# A minibinder against a bacterial DUF3782 protein, swap by swap

The starting design was a 73-residue minibinder that laid a strand and two helices against its target, a bacterial DUF3782 domain-containing protein. All structures and binding outcomes here were computed, and none was measured.

Target sequence: MEVVSSSVRVSKEGKHLEIDVLAYTNGELNTAYIVEVKSHAREESITQLKSILQRFRSFFSEHKDKKLYGILASVDLSNELREKILQEGFYVARIHDQVFELDIPDNFQPRPY

Starting design: RRIYRFRASPEDRAAFREVRRLVDRGEDSEEVSRLLRRIVARFMRAVLRLGPEEFPAFVAVPAPDGRAFAAEQ

Predicted structure:
């Protein structure tokens, strides 16, 4: 079963987590993706996504055994920042013209959280 | 290098144009953000089917329109 939710907001014990897009599947793959979506990505965007990934399991115990990955999706994205996103182990996506574009280099190794 | 492209369906094209127009004008509003989040969510079902560790083992089916490739049900 595939589940995709946008604008996810959860509070637990006075702490808050906001997720732009949460996508997960149950069963054999048992995987979740956290997507940070920006008009103009900056280095701060990477830090925000990393923080969300690190905190995710404490807010969503039902997903604690899932493989968890990050995606940074942006309309505007410099080549320099693209490289930094990939180096951090996040997938990079572009929203350009009428296309959602997922860019995966041959040597890319997504980081599981 | 693999680049997977998910083309907008005809009913999604207006939303893509509006996002591009607003971003080009430098608009940084909650409505731009909400529109972007909805657009991204449309394609995440197809991304879920790709799998994180099976690149390049996954063969994304090229679609002449975004609906077919996004594995829309």
């Amino acid at each position: 079963m595939e589940v995709v939710s946008s604008s996810v907001r959860v509070s637990k014990e006075g702490k808050h987590l906001e997720i732009d897009v949460l996508a997960y599947t149950n069963g054999e793959l048992n995987t979740a993706y956290i997507v940070e979506v920006k008009s103009h990505a900056r280095e701060e965007s990477i830090t925000q996504l990393k923080s969300i990934l690190q905190r995710f399991r404490s807010f969503f115990s039902e997903h604690k055994d899932k493989k968890l990955y990050g995606i940074l999706a942006s309309v505007d994205l410099s080549n320099e920042l693209r490289e930094k996103i990939l180096q951090e182990g996040f997938y990079v996506a572009r929203i350009h013209d009428q296309v959602f574009e997922l860019d995966i280099p041959d040597n890319f190794q997504p980081r599981p959280y | 290098r693999r680049i997977y492209r998910f083309r907008a369906s005809p009913e999604d094209r207006a939303a893509f144009r509006e996002v591009r127009r607003l971003v080009d004008r430098g608009e940084d509003s909650e409505e731009v953000s909400r529109l972007l989040r909805r657009i991204v969510a449309r394609f995440m079902r197809a991304v879920l089917r790709l799998g994180p560790e099976e690149f390049p083992a996954f063969v994304a089916v090229p679609a002449p329109d975004g609906r077919a490739f996004a594995a829309e049900q």

The binder's strand paired with the target through backbone hydrogen bonds, from R2, Y4 and F6 to target I104, L102 and F100. Its first helix set F16 against target I95. Its second helix placed L36, V40, M44 and L48 along a largely hydrophobic sheet, while R37 hydrogen-bonded to target S7. A script chose the swaps, building each mutant on the running best.

## The helices and the target's sheet

R1K/F16Y/L50K left predicted binding about the same, and the start remained the running best. K1 lost the arginine's salt bridge to target D103, while Y16 kept target I95 and traded Q98 and V99 for H96 and D97. Position 50 had no stable contact either way.

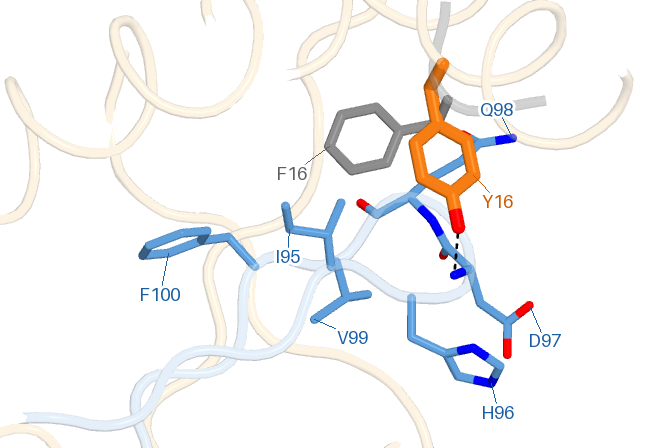
F16Y near target I95, H96 and D97, with the old side chain gray, the new one orange and target residues blue. Only one of the repeated predictions is pictured each time, with dashes for its possible hydrogen bonds; only those that persist from model to model count as bonds in the text.

V23A/R37H/F55M was also neutral in the model and was not kept. The small A23 lost target V75, but H37 preserved the hydrogen bond to target S7. M55 held on to target L102, exchanging I104 for Y33 and Y91.

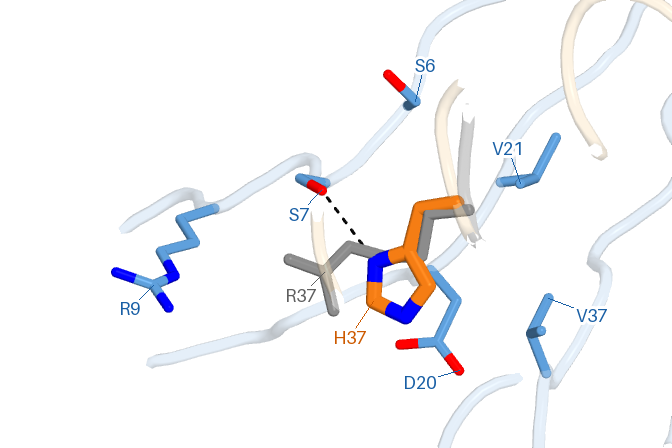
R37H beside target S7, D20 and V37.

R20Y/L36M/R37G was predicted to weaken binding. Y20 replaced a salt bridge to target D76 with hydrogen bonds to the target's backbone, and M36 lost target V75 and I95. G37 gave up the bond to target S7, and glycine's flexibility may also have loosened the helix.

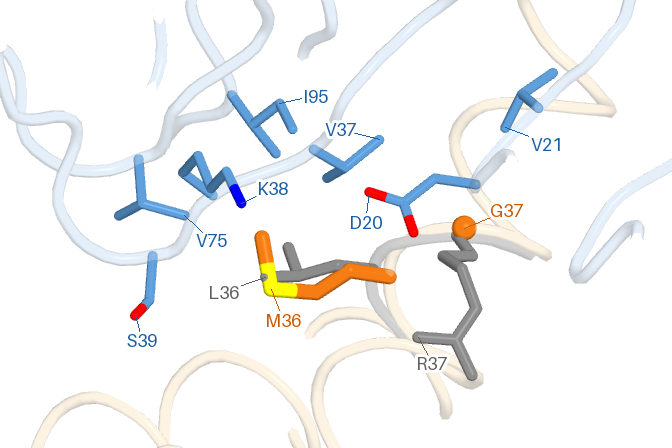
L36M and R37G facing target D20, V37, S39 and I95.

V23L/L48A/P52L made no clear difference to predicted binding and was set aside. L23 added target S39, while L52 only grazed target Y33. A48 left the patch around target A23, Y24 and Y33 for M1. The contacts do not explain why that loss was tolerated.

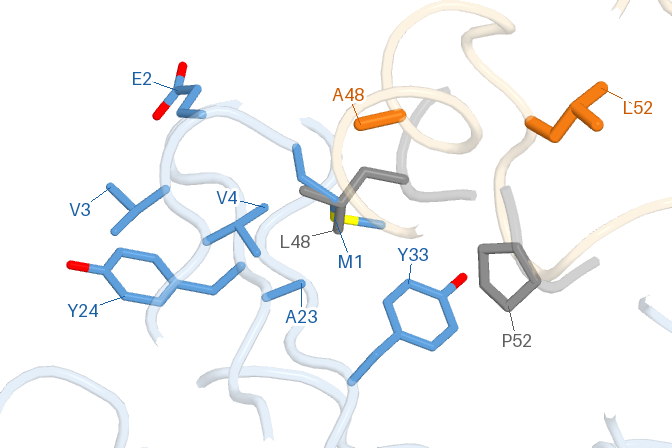
L48A and P52L near target M1, A23, Y24 and Y33.

F6Y/A41Y/E53R was expected to be a weaker binder. The pose shifted, Y6 lost the backbone bond to target F100, and Y41 met target V4 instead of V21. Position 53 stayed clear of the target, so added bulk at 6 or 41 may have unseated the binder.

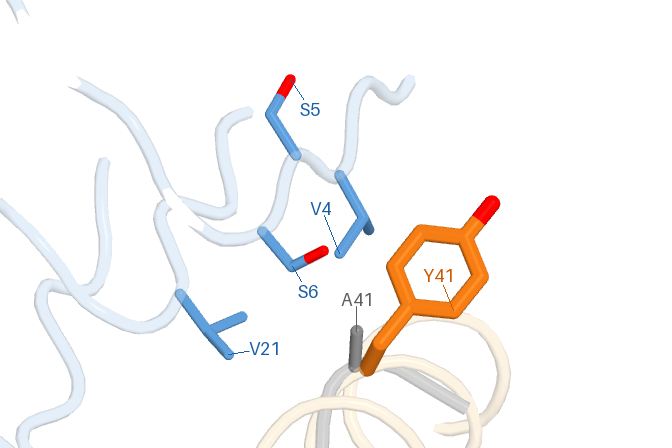
A41Y with target V4, S6 and V21.

For R5D/R37T/E53P, the predicted effect was negative. D5 lost the salt bridge to target E101, which an acidic side chain would tend to repel, and T37 lost the bond to target S7. P53 reached target Y33 and Y91, but the binder moved and its Y4 came unpaired from target L102.

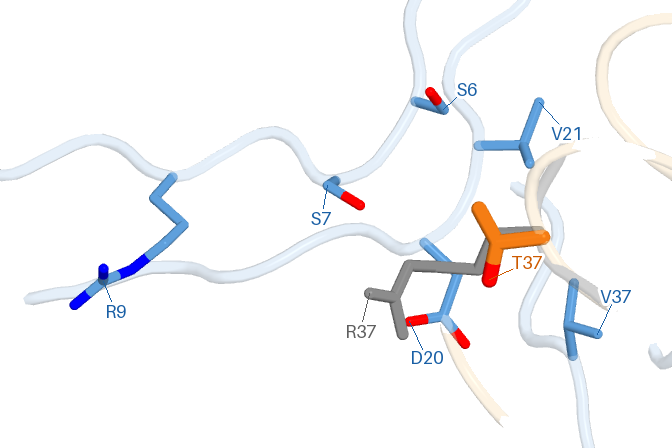
R37T near target S6, S7 and D20.

F16Y/L36W/L48M was expected neither to help nor to hurt, so the start stayed in place. Y16 and W36 both retained target I95. M48 covered the leucine's patch and added target T25, suggesting that a flexible hydrophobic side chain could stand in there.

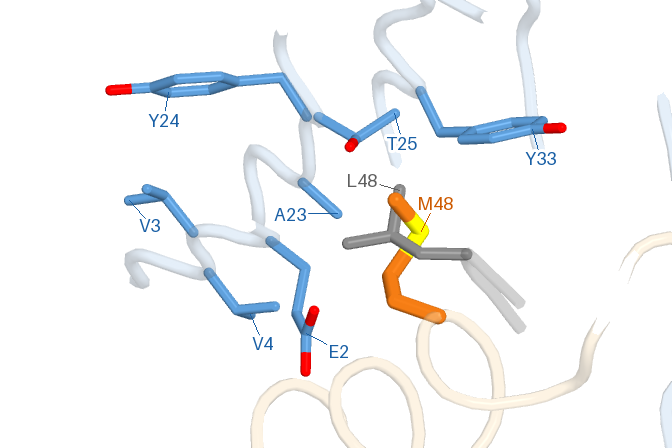
L48M against target E2, A23, Y24, T25 and Y33.

## The paired strand and its surroundings

Y4L/F16Y/G66N was predicted to strengthen binding and became the running best. L4 kept both the backbone bond and the side-chain contact with target L102, Y16 narrowed its contacts to target I95, and N66 lay off the interface. These contacts offer no clear reason for the gain, and no swap can be credited alone.

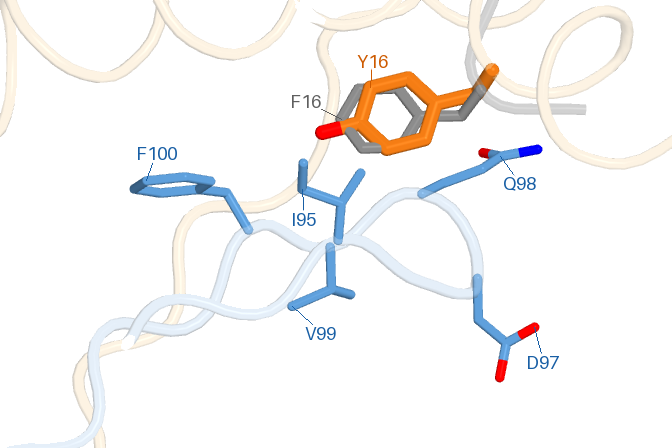
F16Y among target I95, D97, Q98 and V99.

L48A/P52L/A71R was far less likely to bind, by the model. A48 again abandoned its patch for target M1, which L52 only brushed, and R71 found no partner. This time the pose shifted, and binder R2 and L4 lost their backbone bonds to target I104 and L102. L48 may help hold the binder in place, although the same swaps at 48 and 52 had been tolerated in different company.

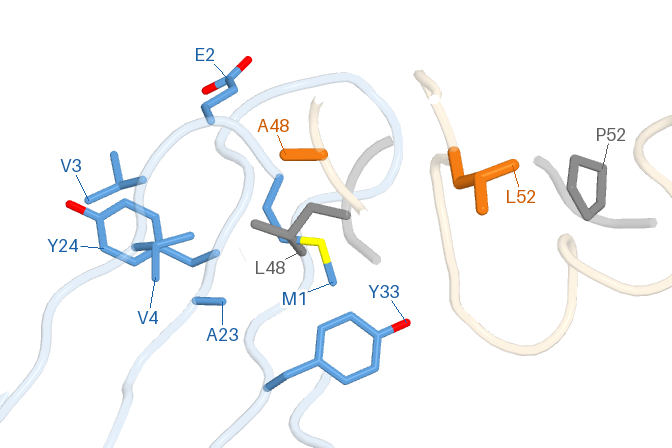
L48A and P52L beside target M1, E2, Y24 and Y33.

L4Y/E11A/A70L was expected to hurt. The restored Y4 stayed paired with target L102 and added I104, while binder V47 lost target L102. Positions 11 and 70 remained away from the target. The result fits a preference for leucine at 4 without isolating it.

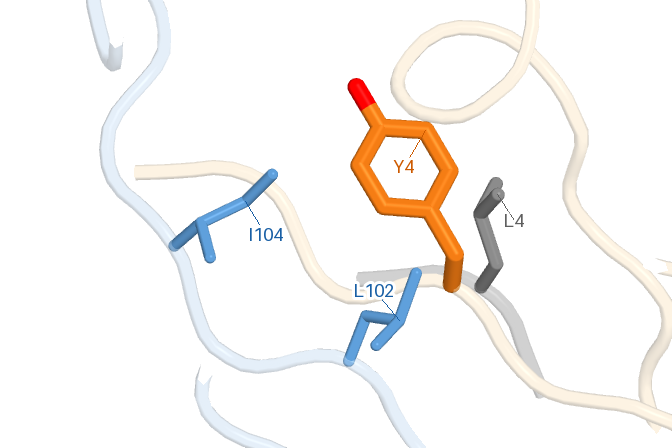
L4Y alongside target L102 and I104.

R7K/F55Y/A68E had a negative predicted effect. F55 had nestled among target Y33, Y91, L102 and I104, whereas Y55 merely skimmed the tyrosines. Little changed at 7 or 68, so the new hydroxyl may have been a poor match for this hydrophobic patch.

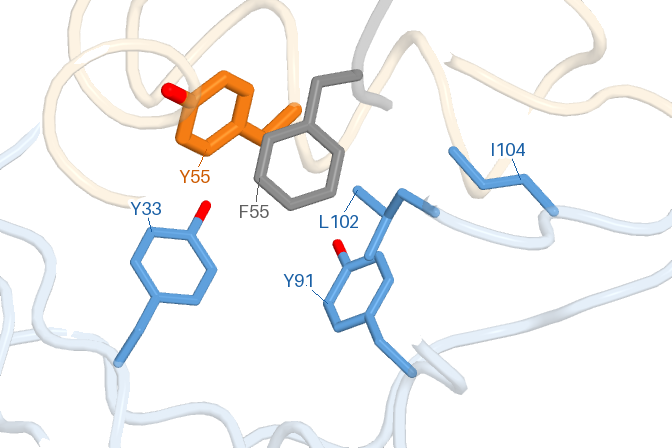
F55Y near target Y33, Y91, L102 and I104.

R2K/R37Y/A71S was predicted to bind more weakly. K2 kept the backbone bond to target I104, and S71 stayed off the interface. Y37 hydrogen-bonded to target D20 instead of S7, and binder A41 lost target V21, perhaps because the ring disturbed how the helix sat.

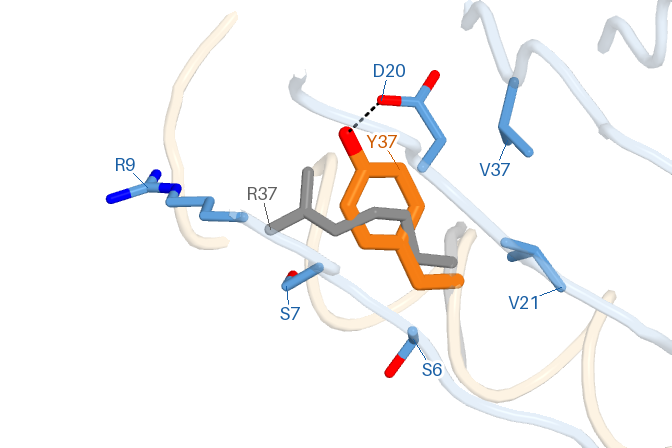
R37Y with target S6, S7, D20 and V37.

## The loops and the hydrophobic face

R2K/A8H/F43A was expected to be a stronger binder and took over as the running best. H8 kept the backbone pairing with target Q98, added hydrogen bonds to the backbone of target H96 and V99, and lay against target F100. K2 still paired with target I104, and A43 still touched F100. Histidine's ability to both pack and hydrogen-bond plausibly suited this target loop, though it was not tested alone.

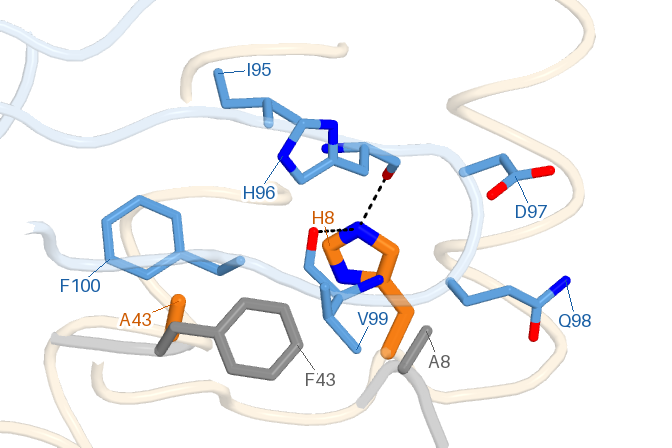
A8H and F43A around target H96, Q98, V99 and F100.

V23L/P52L/E54D was more likely to bind, by the model, and was carried forward. L52 left the proline's partner, target L29, for Y33, Y91 and L102, taking over the tyrosines from binder F55. L23 firmed up a glancing contact with target S39, and D54 made no lasting contact. Both earlier P52L mutants had also carried L48A, so L52 may need L48 nearby to settle into this patch.

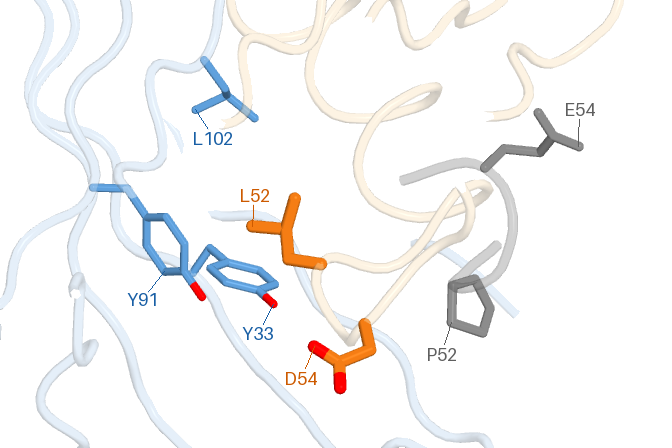
P52L and E54D near target Y33, Y91 and L102, with the old binder overlaid on the new pose.

L4W/V40I/L48W was predicted to weaken binding sharply. W4 kept its backbone bond to target L102 but no longer rested against that side chain. I40 added target A73, and W48 lost target A23 and Y24 while gaining M1. Every swap added bulk, so crowding is a plausible cause.

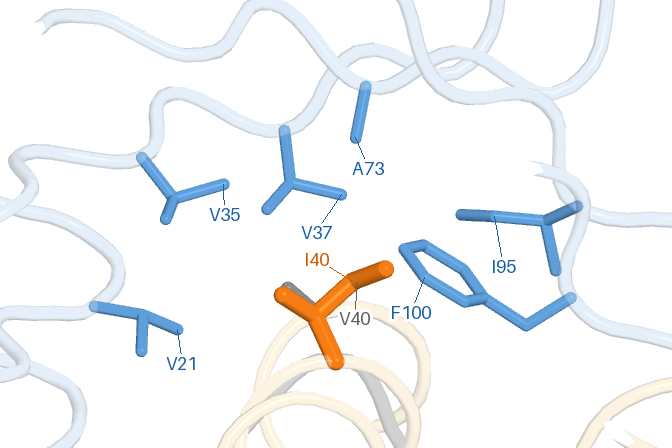
V40I among target V21, V35, V37, A73, I95 and F100.

With R45V/F69N/A70I, predicted binding held level and the running best stood. V45 touched target V4 as the arginine had, suggesting that this contact needed no charge. Positions 69 and 70 remained outside the interface.

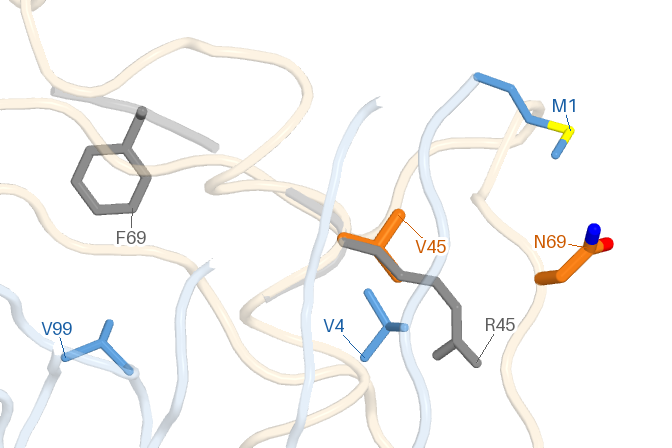
R45V and F69N, shown with target M1, V4 and V99.

R5H/H8L/L48A was less likely to bind in the model. H5 turned the salt bridge with target E101 into a hydrogen bond. The nonpolar L8 could not make histidine's bonds to target H96 and V99, and A48 again touched only target M1. Any of these losses could have contributed.

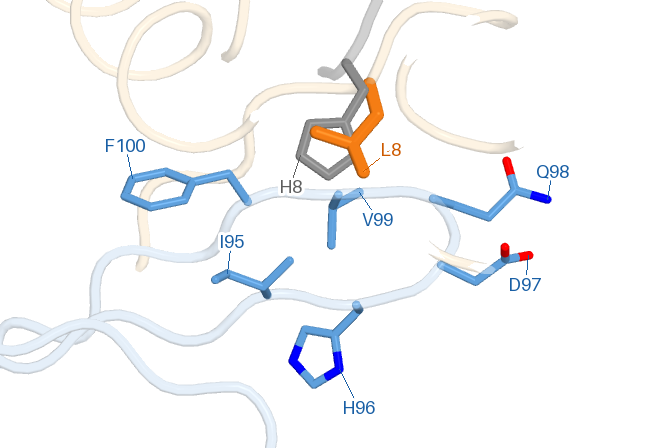
H8L beside target H96, Q98 and V99.

K2R/Y16F/R67D had essentially no predicted effect and was not adopted. R2 kept the backbone bond to target I104, and D67 had no stable partner. F16 retained target I95, H96 and D97 and added V75, suggesting that the tyrosine's hydroxyl mattered little.

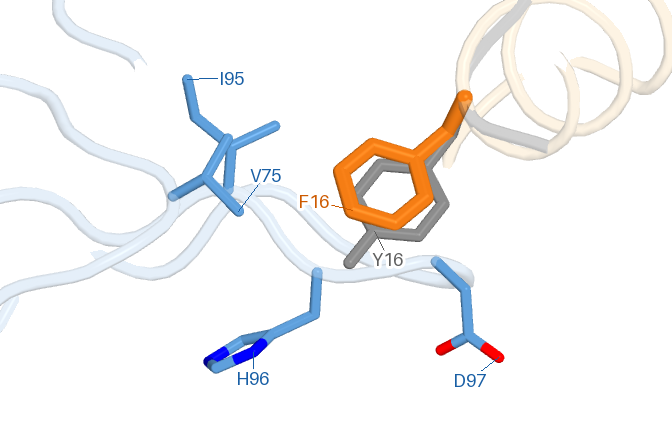
Y16F against target V75, I95, H96 and D97.

## The whole interface

The overall best carried R2K/Y4L/A8H/F16Y/V23L/F43A/P52L/E54D/G66N. It was expected to be a far stronger binder than the start, and its interface was predicted with confidence.

Final design: RKILRFRHSPEDRAAYREVRRLLDRGEDSEEVSRLLRRIVARAMRAVLRLGLEDFPAFVAVPAPDNRAFAAEQ

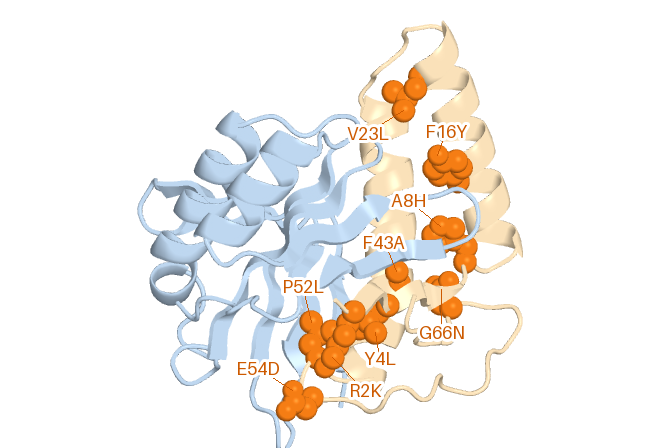
The final complex, with the target pale blue, the binder pale orange and side chains that differ from the start as orange spheres.

The predictions favored a binder that paired with the target's F100 to I104 strand and covered the neighboring sheet with a hydrophobic helix. Because swaps came in groups, the preferences at single positions are inferences.

Binder positions 2, 4 and 6 carried the backbone pairing, with lysine or arginine accepted at 2, leucine favored at 4 and phenylalanine at 6. Around them, the predictions favored arginine at 5 for target E101, histidine at 8 for the backbone of target H96 and V99, and phenylalanine or tyrosine at 16 against target I95.

On the sheet, they favored moderately sized hydrophobic side chains at binder L36, V40, M44 and L48, a small A41, and L52 against target Y33, Y91 and L102. Position 37 fared best with arginine or histidine, both of which hydrogen-bonded to target S7.

The models leaned against an acid at 5, tyrosine at 6, 37, 41 or 55, glycine or threonine at 37, and enlarging 4, 40 and 48 together. Alanine at 48 was risky, and every mutant that shifted the pose and broke part of the strand pairing was predicted to bind more weakly.